Side-chain substitutions in a minibinder against V-type ATPase subunit F

The target is subunit F of the V-type proton ATPase from Schizosaccharomyces pombe, part of the central stalk of this rotary proton pump. The site comprises largely hydrophobic strands and an adjoining loop, bordered by helices bearing both nonpolar and charged side chains.

Target sequence: MSSQSYRERTLVSVIGDDDTVTGMLLAGTGQVNENGDKNFFIITQKTTDEQIAEAFDDYTTKRKDIAIVLINQFAAERIRDRIENHVQAFPAVLEIPSKDDPYDPEKDSILRRVRKIIGE

Starting sequence of the 77-residue minibinder: MNSIEKLILGNMLIKLDYSKSKEEILEKFEKMVEENGFEDIKEEALSFGKEFIEEYKDKGLSLREGQIFLLKFVAEN

Predicted starting complex, target first:
């Protein structure tokens, strides 16, 4: 068990397609720390499941400064085992729709609410 | 309590075992609040948790649906 205060976790990370990540960066999430580490990861057609899993592990386990990981639902499905194995309270892992998700009629409203919350 | 704190606490809440009583769920949440460093806002966190549990327990939502519920709950409260 960690006794680390939630106040040491201030960053919101994003794992997703270009449109999702760009939208969250515009809302104010992006950071490059002193070591050059980005807190966001853009998935392309060439991106492997292993690369997504590595980014997820980095943000959830290796780094101690991330409060929330936002991840596109399609990406979460590619690494479902990692997400299910993440039993720690921090960071919170939230699955968000992509801009092009045809199965979520509320996708635009959800994305607006997320951007409002993280931009506050 | 700010919206990011509510979202973090809410994410803990949606993962709890809702087959249990409201009292058991709140007790488990209280332990998580203590274990994760929310001691300085514990009273506010428990008040938030109680309100959340009252609205969430009987909805029978999946985890995915629960995260959507949480986003609306935080944005509107």
């Amino acid at each position: 068990m960690s006794s680390q205060s939630y106040r040491e976790r201030t960053l919101v990370s994003v794992i997703g397609d270009d449109d999702t990540v760009t939208g969250m960066l515009l809302a104010g999430t992006g950071q490059v720390n002193e070591n050059g580490d980005k807190n966001f990861f853009i998935i392309t057609q060439k991106t492997t499941d292993e690369q997504i899993a590595e980014a997820f592990d980095d943000y959830t386990t290796k780094r101690k400064d991330i409060a929330i990981v936002l991840i596109n639902q399609f990406a979460a499905e590619r690494i479902r085992d990692r997400i299910e194995n993440h039993v720690q309270a921090f960071p919170a892992v939230l699955e968000i729709p992509s801009k092009d998700d045809p199965y979520d009629p509320e996708k635009d409203s959800i994305l607006r609410r997320v951007r409002k919350i993280i931009g506050e | 309590m700010n919206s990011i704190e509510k979202l973090i606490l809410g994410n803990m809440l949606i993962k709890l075992d809702y087959s249990k009583s409201k009292e058991e769920i709140l007790e488990k949440f209280e332990k998580m609040v203590e274990e994760n460093g929310f001691e300085d806002i514990k009273e506010e966190a428990l008040s938030f948790g109680k309100e959340f549990i009252e609205e969430y327990k009987d909805k029978g939502l999946s985890l995915r649906e629960g995260q959507i519920f949480l986003l609306k709950f935080v944005a509107e409260n």

All structures are modelled, and each statement about binding reflects a computed assessment of the interface rather than a measurement. Each design is compared with the template, the best design up to that point, and its substitutions are kept only if it becomes the new template.

The first design combines D40W in a loop with R64W in helix 4, and ranks far lower. The binder's Asp40 and Arg64 originally form salt bridges with target Arg7 and Asp104, respectively. Tryptophan can replace neither charge, and no reliable binding mode emerges.

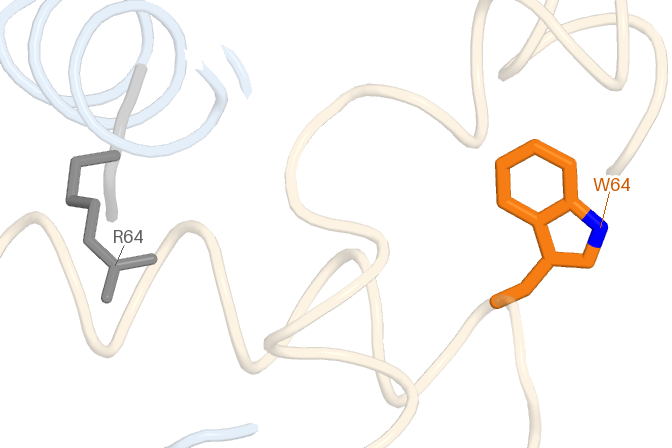
R64W, with the old binder laid onto the new pose and the old side chain in gray, the new in orange; target residues, blue in close-ups, are too distant to appear here. These views use one predicted model apiece and draw its polar contacts as dashes; the discussion ignores those that don't recur across predictions.

K72E, in helix 4, leaves predicted affinity about the same. Lysine pairs with target Glu106, whereas glutamate pairs with target Arg113, so one salt bridge plausibly compensates for the other.

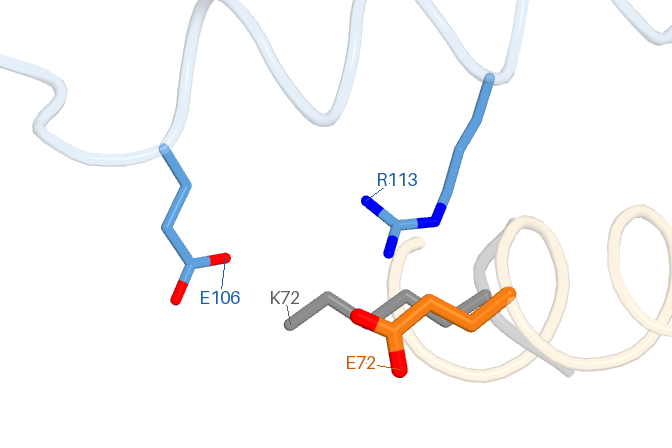
K72E beside target Glu106 and Arg113.

N11F, in helix 1, gives a poorer predicted binder. The asparagine rests against target Ala92, but with phenylalanine the binder cannot be placed with confidence. The ring may be too large to fit against this strand.

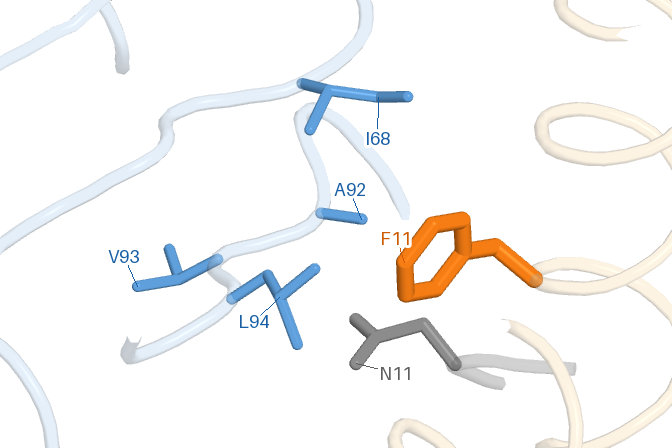
N11F with target Ile68, Ala92, Val93 and Leu94.

With E76D, at the end of helix 4, predicted affinity increases, and this design becomes the template. Both acids form a salt bridge with target Arg113, so the contacts do not explain the gain.

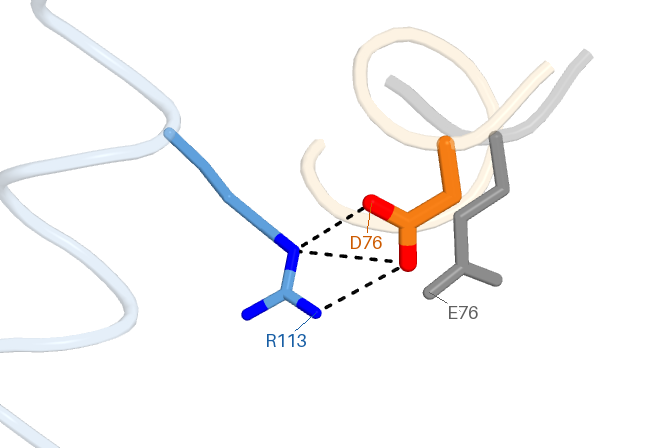
E76D beside target Arg113.

D40W alone is far inferior by the score. The loop gives up its salt bridge to target Arg7 and the complex becomes uncertain, suggesting that the charge pair matters, that a bulky ring fits badly, or both.

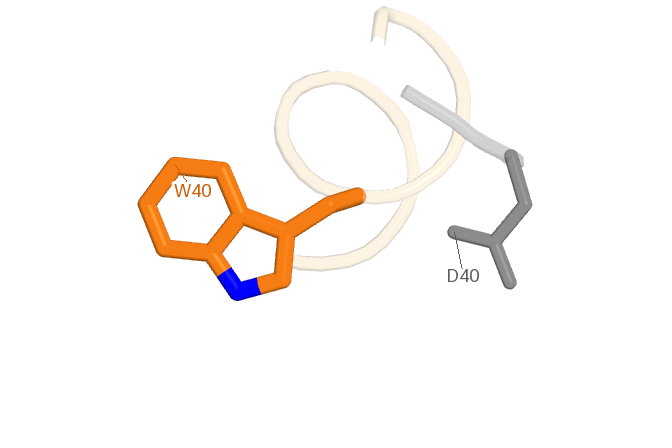
D40W, with the old binder laid onto the new pose and no target residue near enough to draw.

I8F/Q67F, spanning helices 1 and 4, ranks far lower. The binder's Phe8 reaches target Tyr6, Phe90 and their neighbours, but Phe67 sacrifices glutamine's hydrogen bonds to the backbone of target Val93 and Glu95. Added packing may not repay the cost of covering unpaired backbone groups.

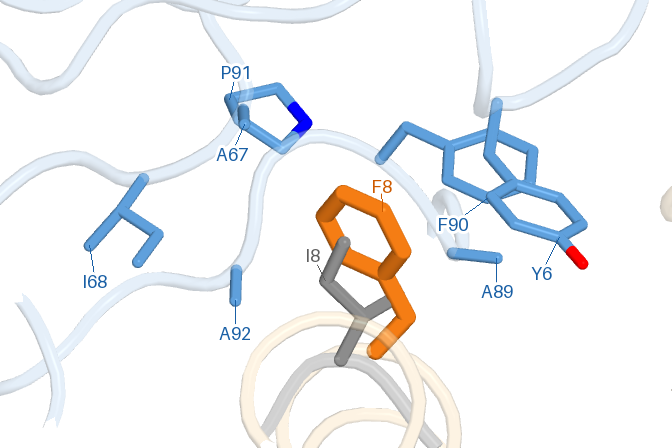
I8F among target Tyr6, Ala67, Phe90, Pro91 and Ala92.

Predicted affinity decreases with S3T/Q67N. Threonine, early in helix 1, gains packing against target Ile117. Asparagine, one methylene shorter than glutamine, only grazes the target strand and loses the backbone hydrogen bonds, a possible source of the decline.

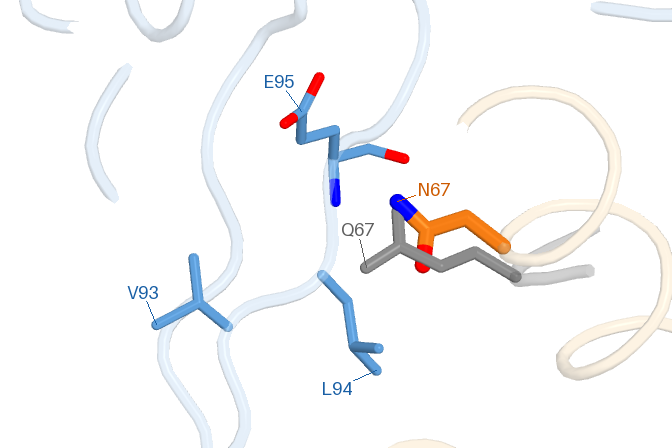
Q67N alongside target Val93, Leu94 and Glu95.

N11Y/F38T/R64I is a much poorer predicted binder, with no dependable placement. In the template, binder Asn11 meets target Ala92, the loop's Phe38 lies against target Tyr6 and Phe90, and Arg64 hydrogen-bonds to the backbone of target Glu95. Disrupting any of these could contribute.

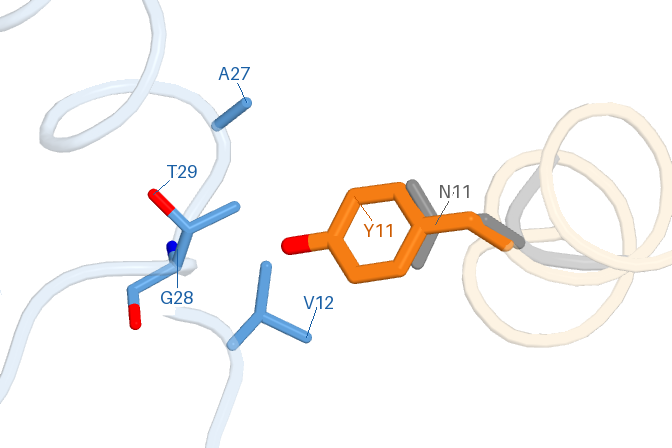
N11Y near target Val12, Ala27, Gly28 and Thr29, with the old binder laid onto the new pose.

S3Q/Q67S/K72E ranks slightly higher and becomes the template. The binder's Ser67 keeps a hydrogen bond to the backbone of target Glu95, while its Lys15 gains bonds to the backbone of target His86 and Gln88. The new Gln3 scarcely reaches target Ile117, and Glu72 sits near the like charge of target Glu106. No single substitution can be credited.

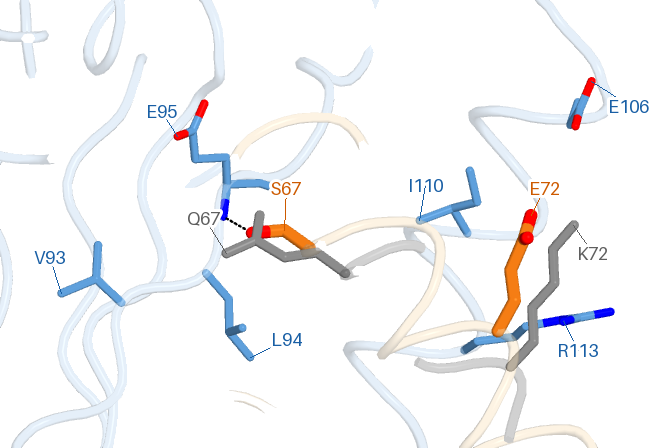
Q67S and K72E with target Val93, Leu94, Glu95, Glu106, Ile110 and Arg113.

I8V is inferior by the score. Valine still touches target Phe90 and adds target Ile68, but further along helix 1, Lys15 loses its new hydrogen bonds. The smaller side chain may alter how the helix sits.

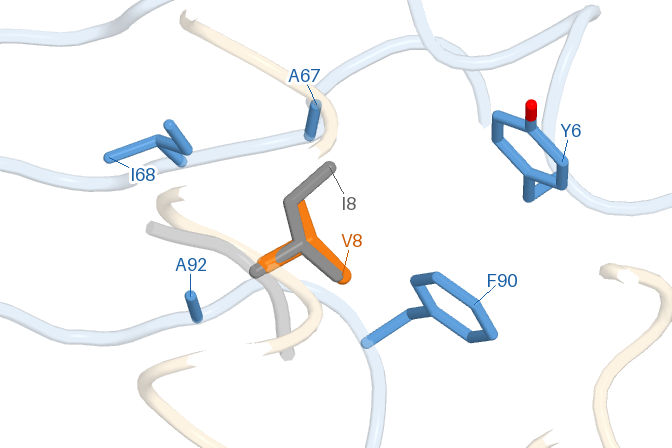
I8V among target Tyr6, Ile68 and Phe90.

With L7A/D40L/E72Q, predicted affinity decreases sharply, and the binder's position becomes uncertain. Alanine removes most of Leu7, a helix 1 side chain that contacts target Ile68, Leu94 and Ile117, while D40L removes the charge paired with target Arg7. Either loss could outweigh any relief of repulsion at binder position 72.

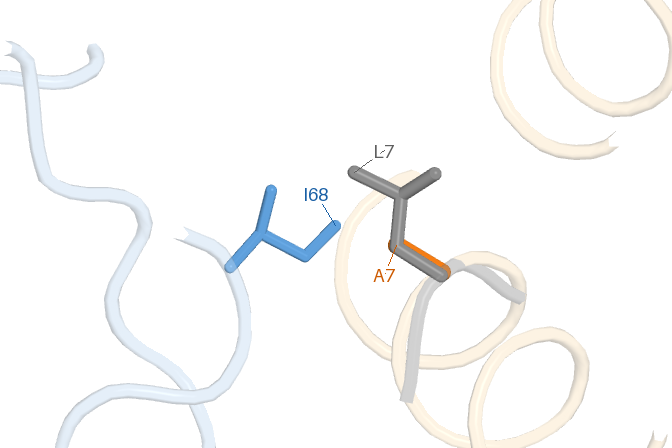
L7A near target Ile68, with the old binder laid onto the new pose.

R64T/I68L/A75Y, all in helix 4, ranks about level with the template. Threonine trades arginine's salt bridges to target Glu77 and Glu95 for hydrogen bonds to target Arg80 and Glu95, and leucine preserves contact with target Ile110. Tyrosine extends from target Arg113 to Lys116 and Ile117, but binder Asp76 loses its salt bridge. Gains and losses may cancel.

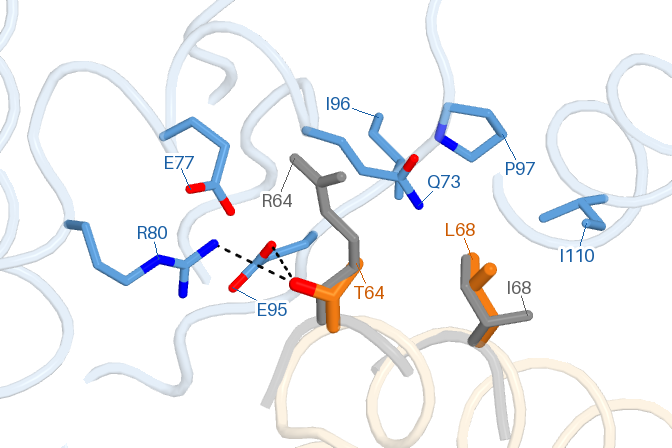
R64T and I68L with target Gln73, Glu77, Arg80, Glu95 and Ile110.

I8L/D76E is a better predicted binder and becomes the template. Where isoleucine contacts target Phe90, leucine also reaches target Tyr6 and Ala67, while the restored Glu76 lacks aspartate's salt bridge to target Arg113. Better filling of the hydrophobic pocket is the likelier cause, although the two substitutions are not separated.

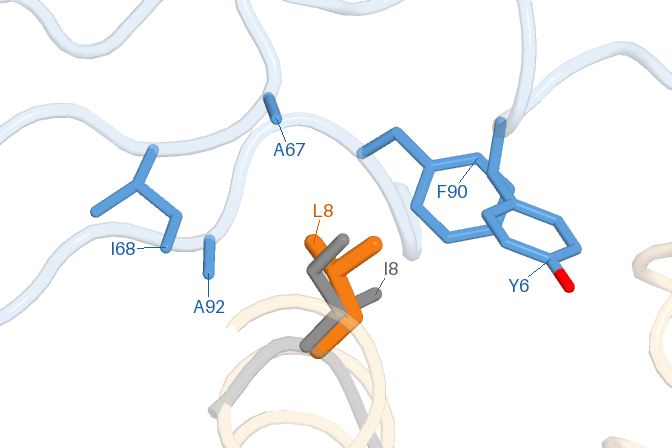
I8L among target Tyr6, Ala67 and Phe90.

N36F/G37V, where helix 2 enters the loop, ranks far lower. Phenylalanine adds target Ala89 to the existing contact with target Phe90, but binder Phe38 loses that ring, and valine lacks glycine's backbone hydrogen bond to target Arg7. The turn may need glycine's conformational freedom.

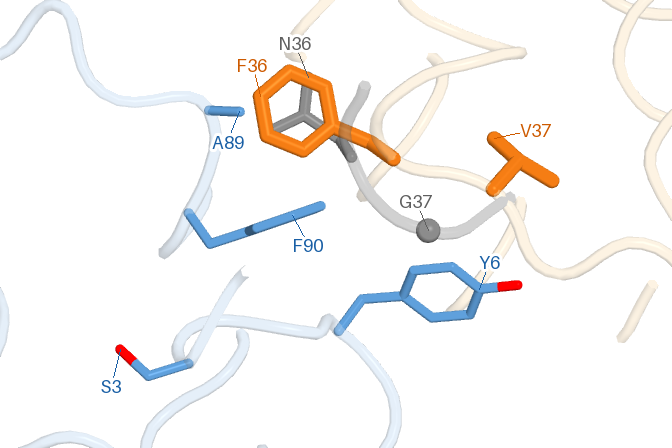
N36F and G37V with target Ser3, Tyr6, Ala89 and Phe90.

Predicted affinity is essentially unchanged by F69Y in helix 4. Neither ring makes persistent contact with the target, which probably explains why the added hydroxyl matters little.

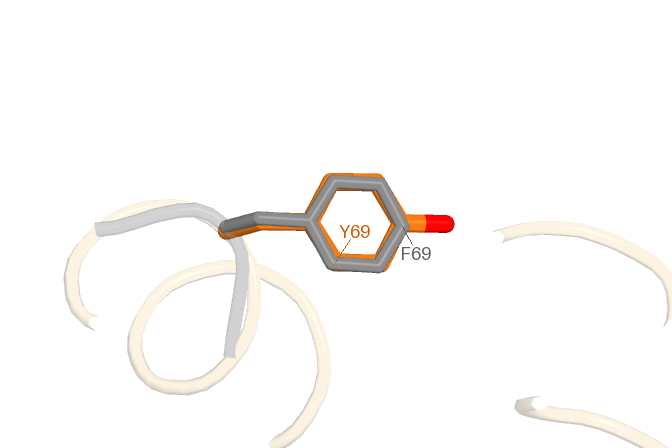
F69Y, with no target residue near enough to draw.

L8F/L70Y is far inferior by the score. Phenylalanine keeps leucine's partners and adds target Arg9, while tyrosine in helix 4 makes fuller contact with target Leu94. However, the binder shifts, separating its Ile4 from target Ile68 and its Leu7 from target Leu94. The extra bulk seems to displace existing packing.

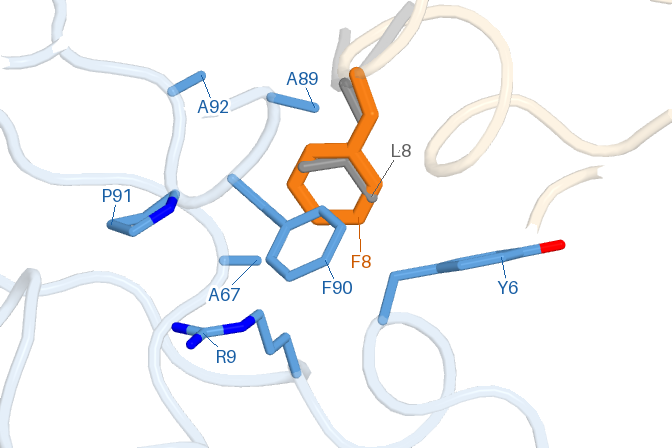
L8F among target Tyr6, Arg9, Ala67 and Phe90.

L8V causes a large decrease in predicted affinity. Valine retains target Phe90 but loses target Tyr6 and Ala67, supporting the inference that leucine's longer reach matters in this pocket.

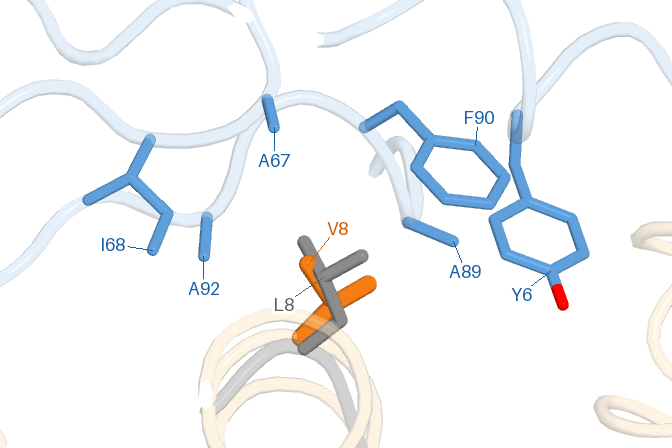
L8V with target Tyr6, Ala67 and Phe90.

S67Q/V74I, in helix 4, ranks lower. Glutamine bonds to the backbone of target Val93 rather than Glu95, and isoleucine touches target Ile117 as valine does. The cost may lie in helix 1, where Leu7 loses target Leu94 and Leu8 loses target Ala67.

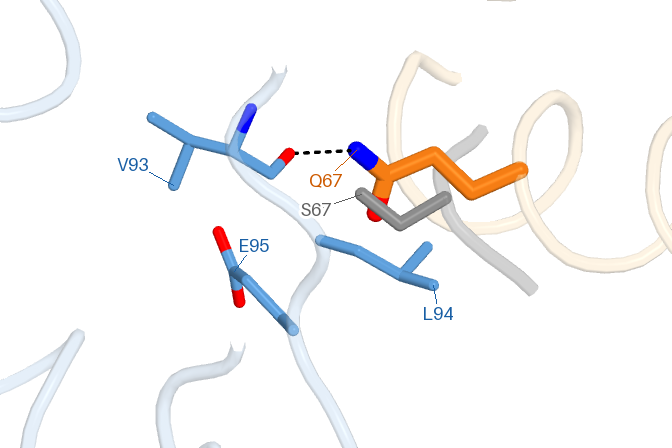
S67Q alongside target Val93, Leu94 and Glu95.

N11Y/L63K/S67L gives a much poorer predicted binder, without a trustworthy model of the complex. Tyrosine adds bulk where asparagine meets target Ala92, lysine puts a positive charge on helix 4 where leucine brushes target Arg80, and Leu67 lacks serine's hydroxyl for bonding to the target backbone. Each is a plausible liability.

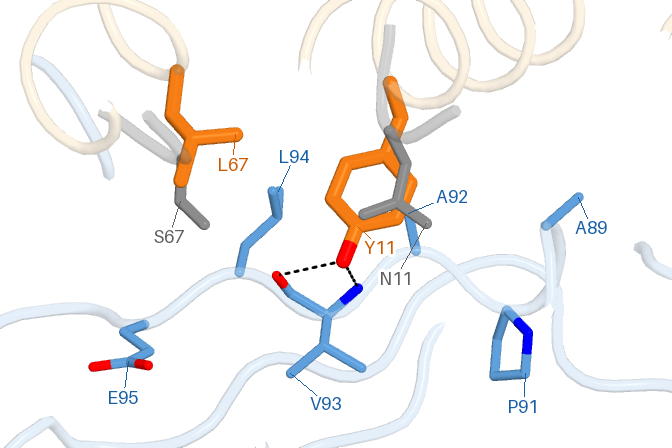
N11Y and S67L with target Ala92, Val93, Leu94 and Glu95.

The best design overall is the template established by I8L/D76E, which differs from the start by S3Q/I8L/Q67S/K72E. It ranks far higher than the starting design, and its interface is predicted with moderate confidence.

Final sequence: MNQIEKLLLGNMLIKLDYSKSKEEILEKFEKMVEENGFEDIKEEALSFGKEFIEEYKDKGLSLREGSIFLLEFVAEN

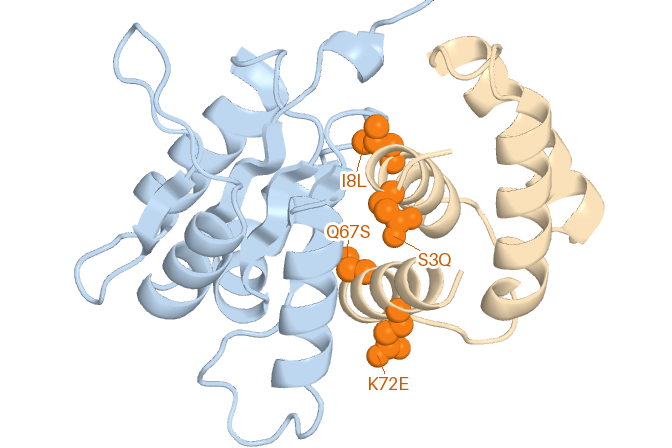
The final complex, with the target in pale blue, the binder in pale orange and side chains that differ from the start as orange spheres.

The predictions favor a binder that covers this site with aliphatic side chains of moderate size. On helix 1, Ile4 and Leu7 meet target Ile68, and leucine appears best at position 8, spanning target Tyr6, Ala67 and Phe90. The binder's Phe38 packs against the same aromatic rings, while its Ile68, Leu71 and Val74 line target Ile110, Val114 and Ile117. Around this core, the favored designs keep a compact Asn11, Lys15 within reach of the target backbone, glycine at 37, an acid at 40 facing target Arg7, and a polar residue such as serine at 67 that can hydrogen-bond to the target strand.

Binder positions 69 and 72 tolerate the single substitutions tried, whereas the predictions disfavor valine at 8, an aromatic ring at 11 and tryptophan at 40. With less certainty, because the evidence comes from combined substitutions, they also disfavor phenylalanine at 8, truncation of Leu7, added bulk at 36 and 37, and nonpolar side chains at 67.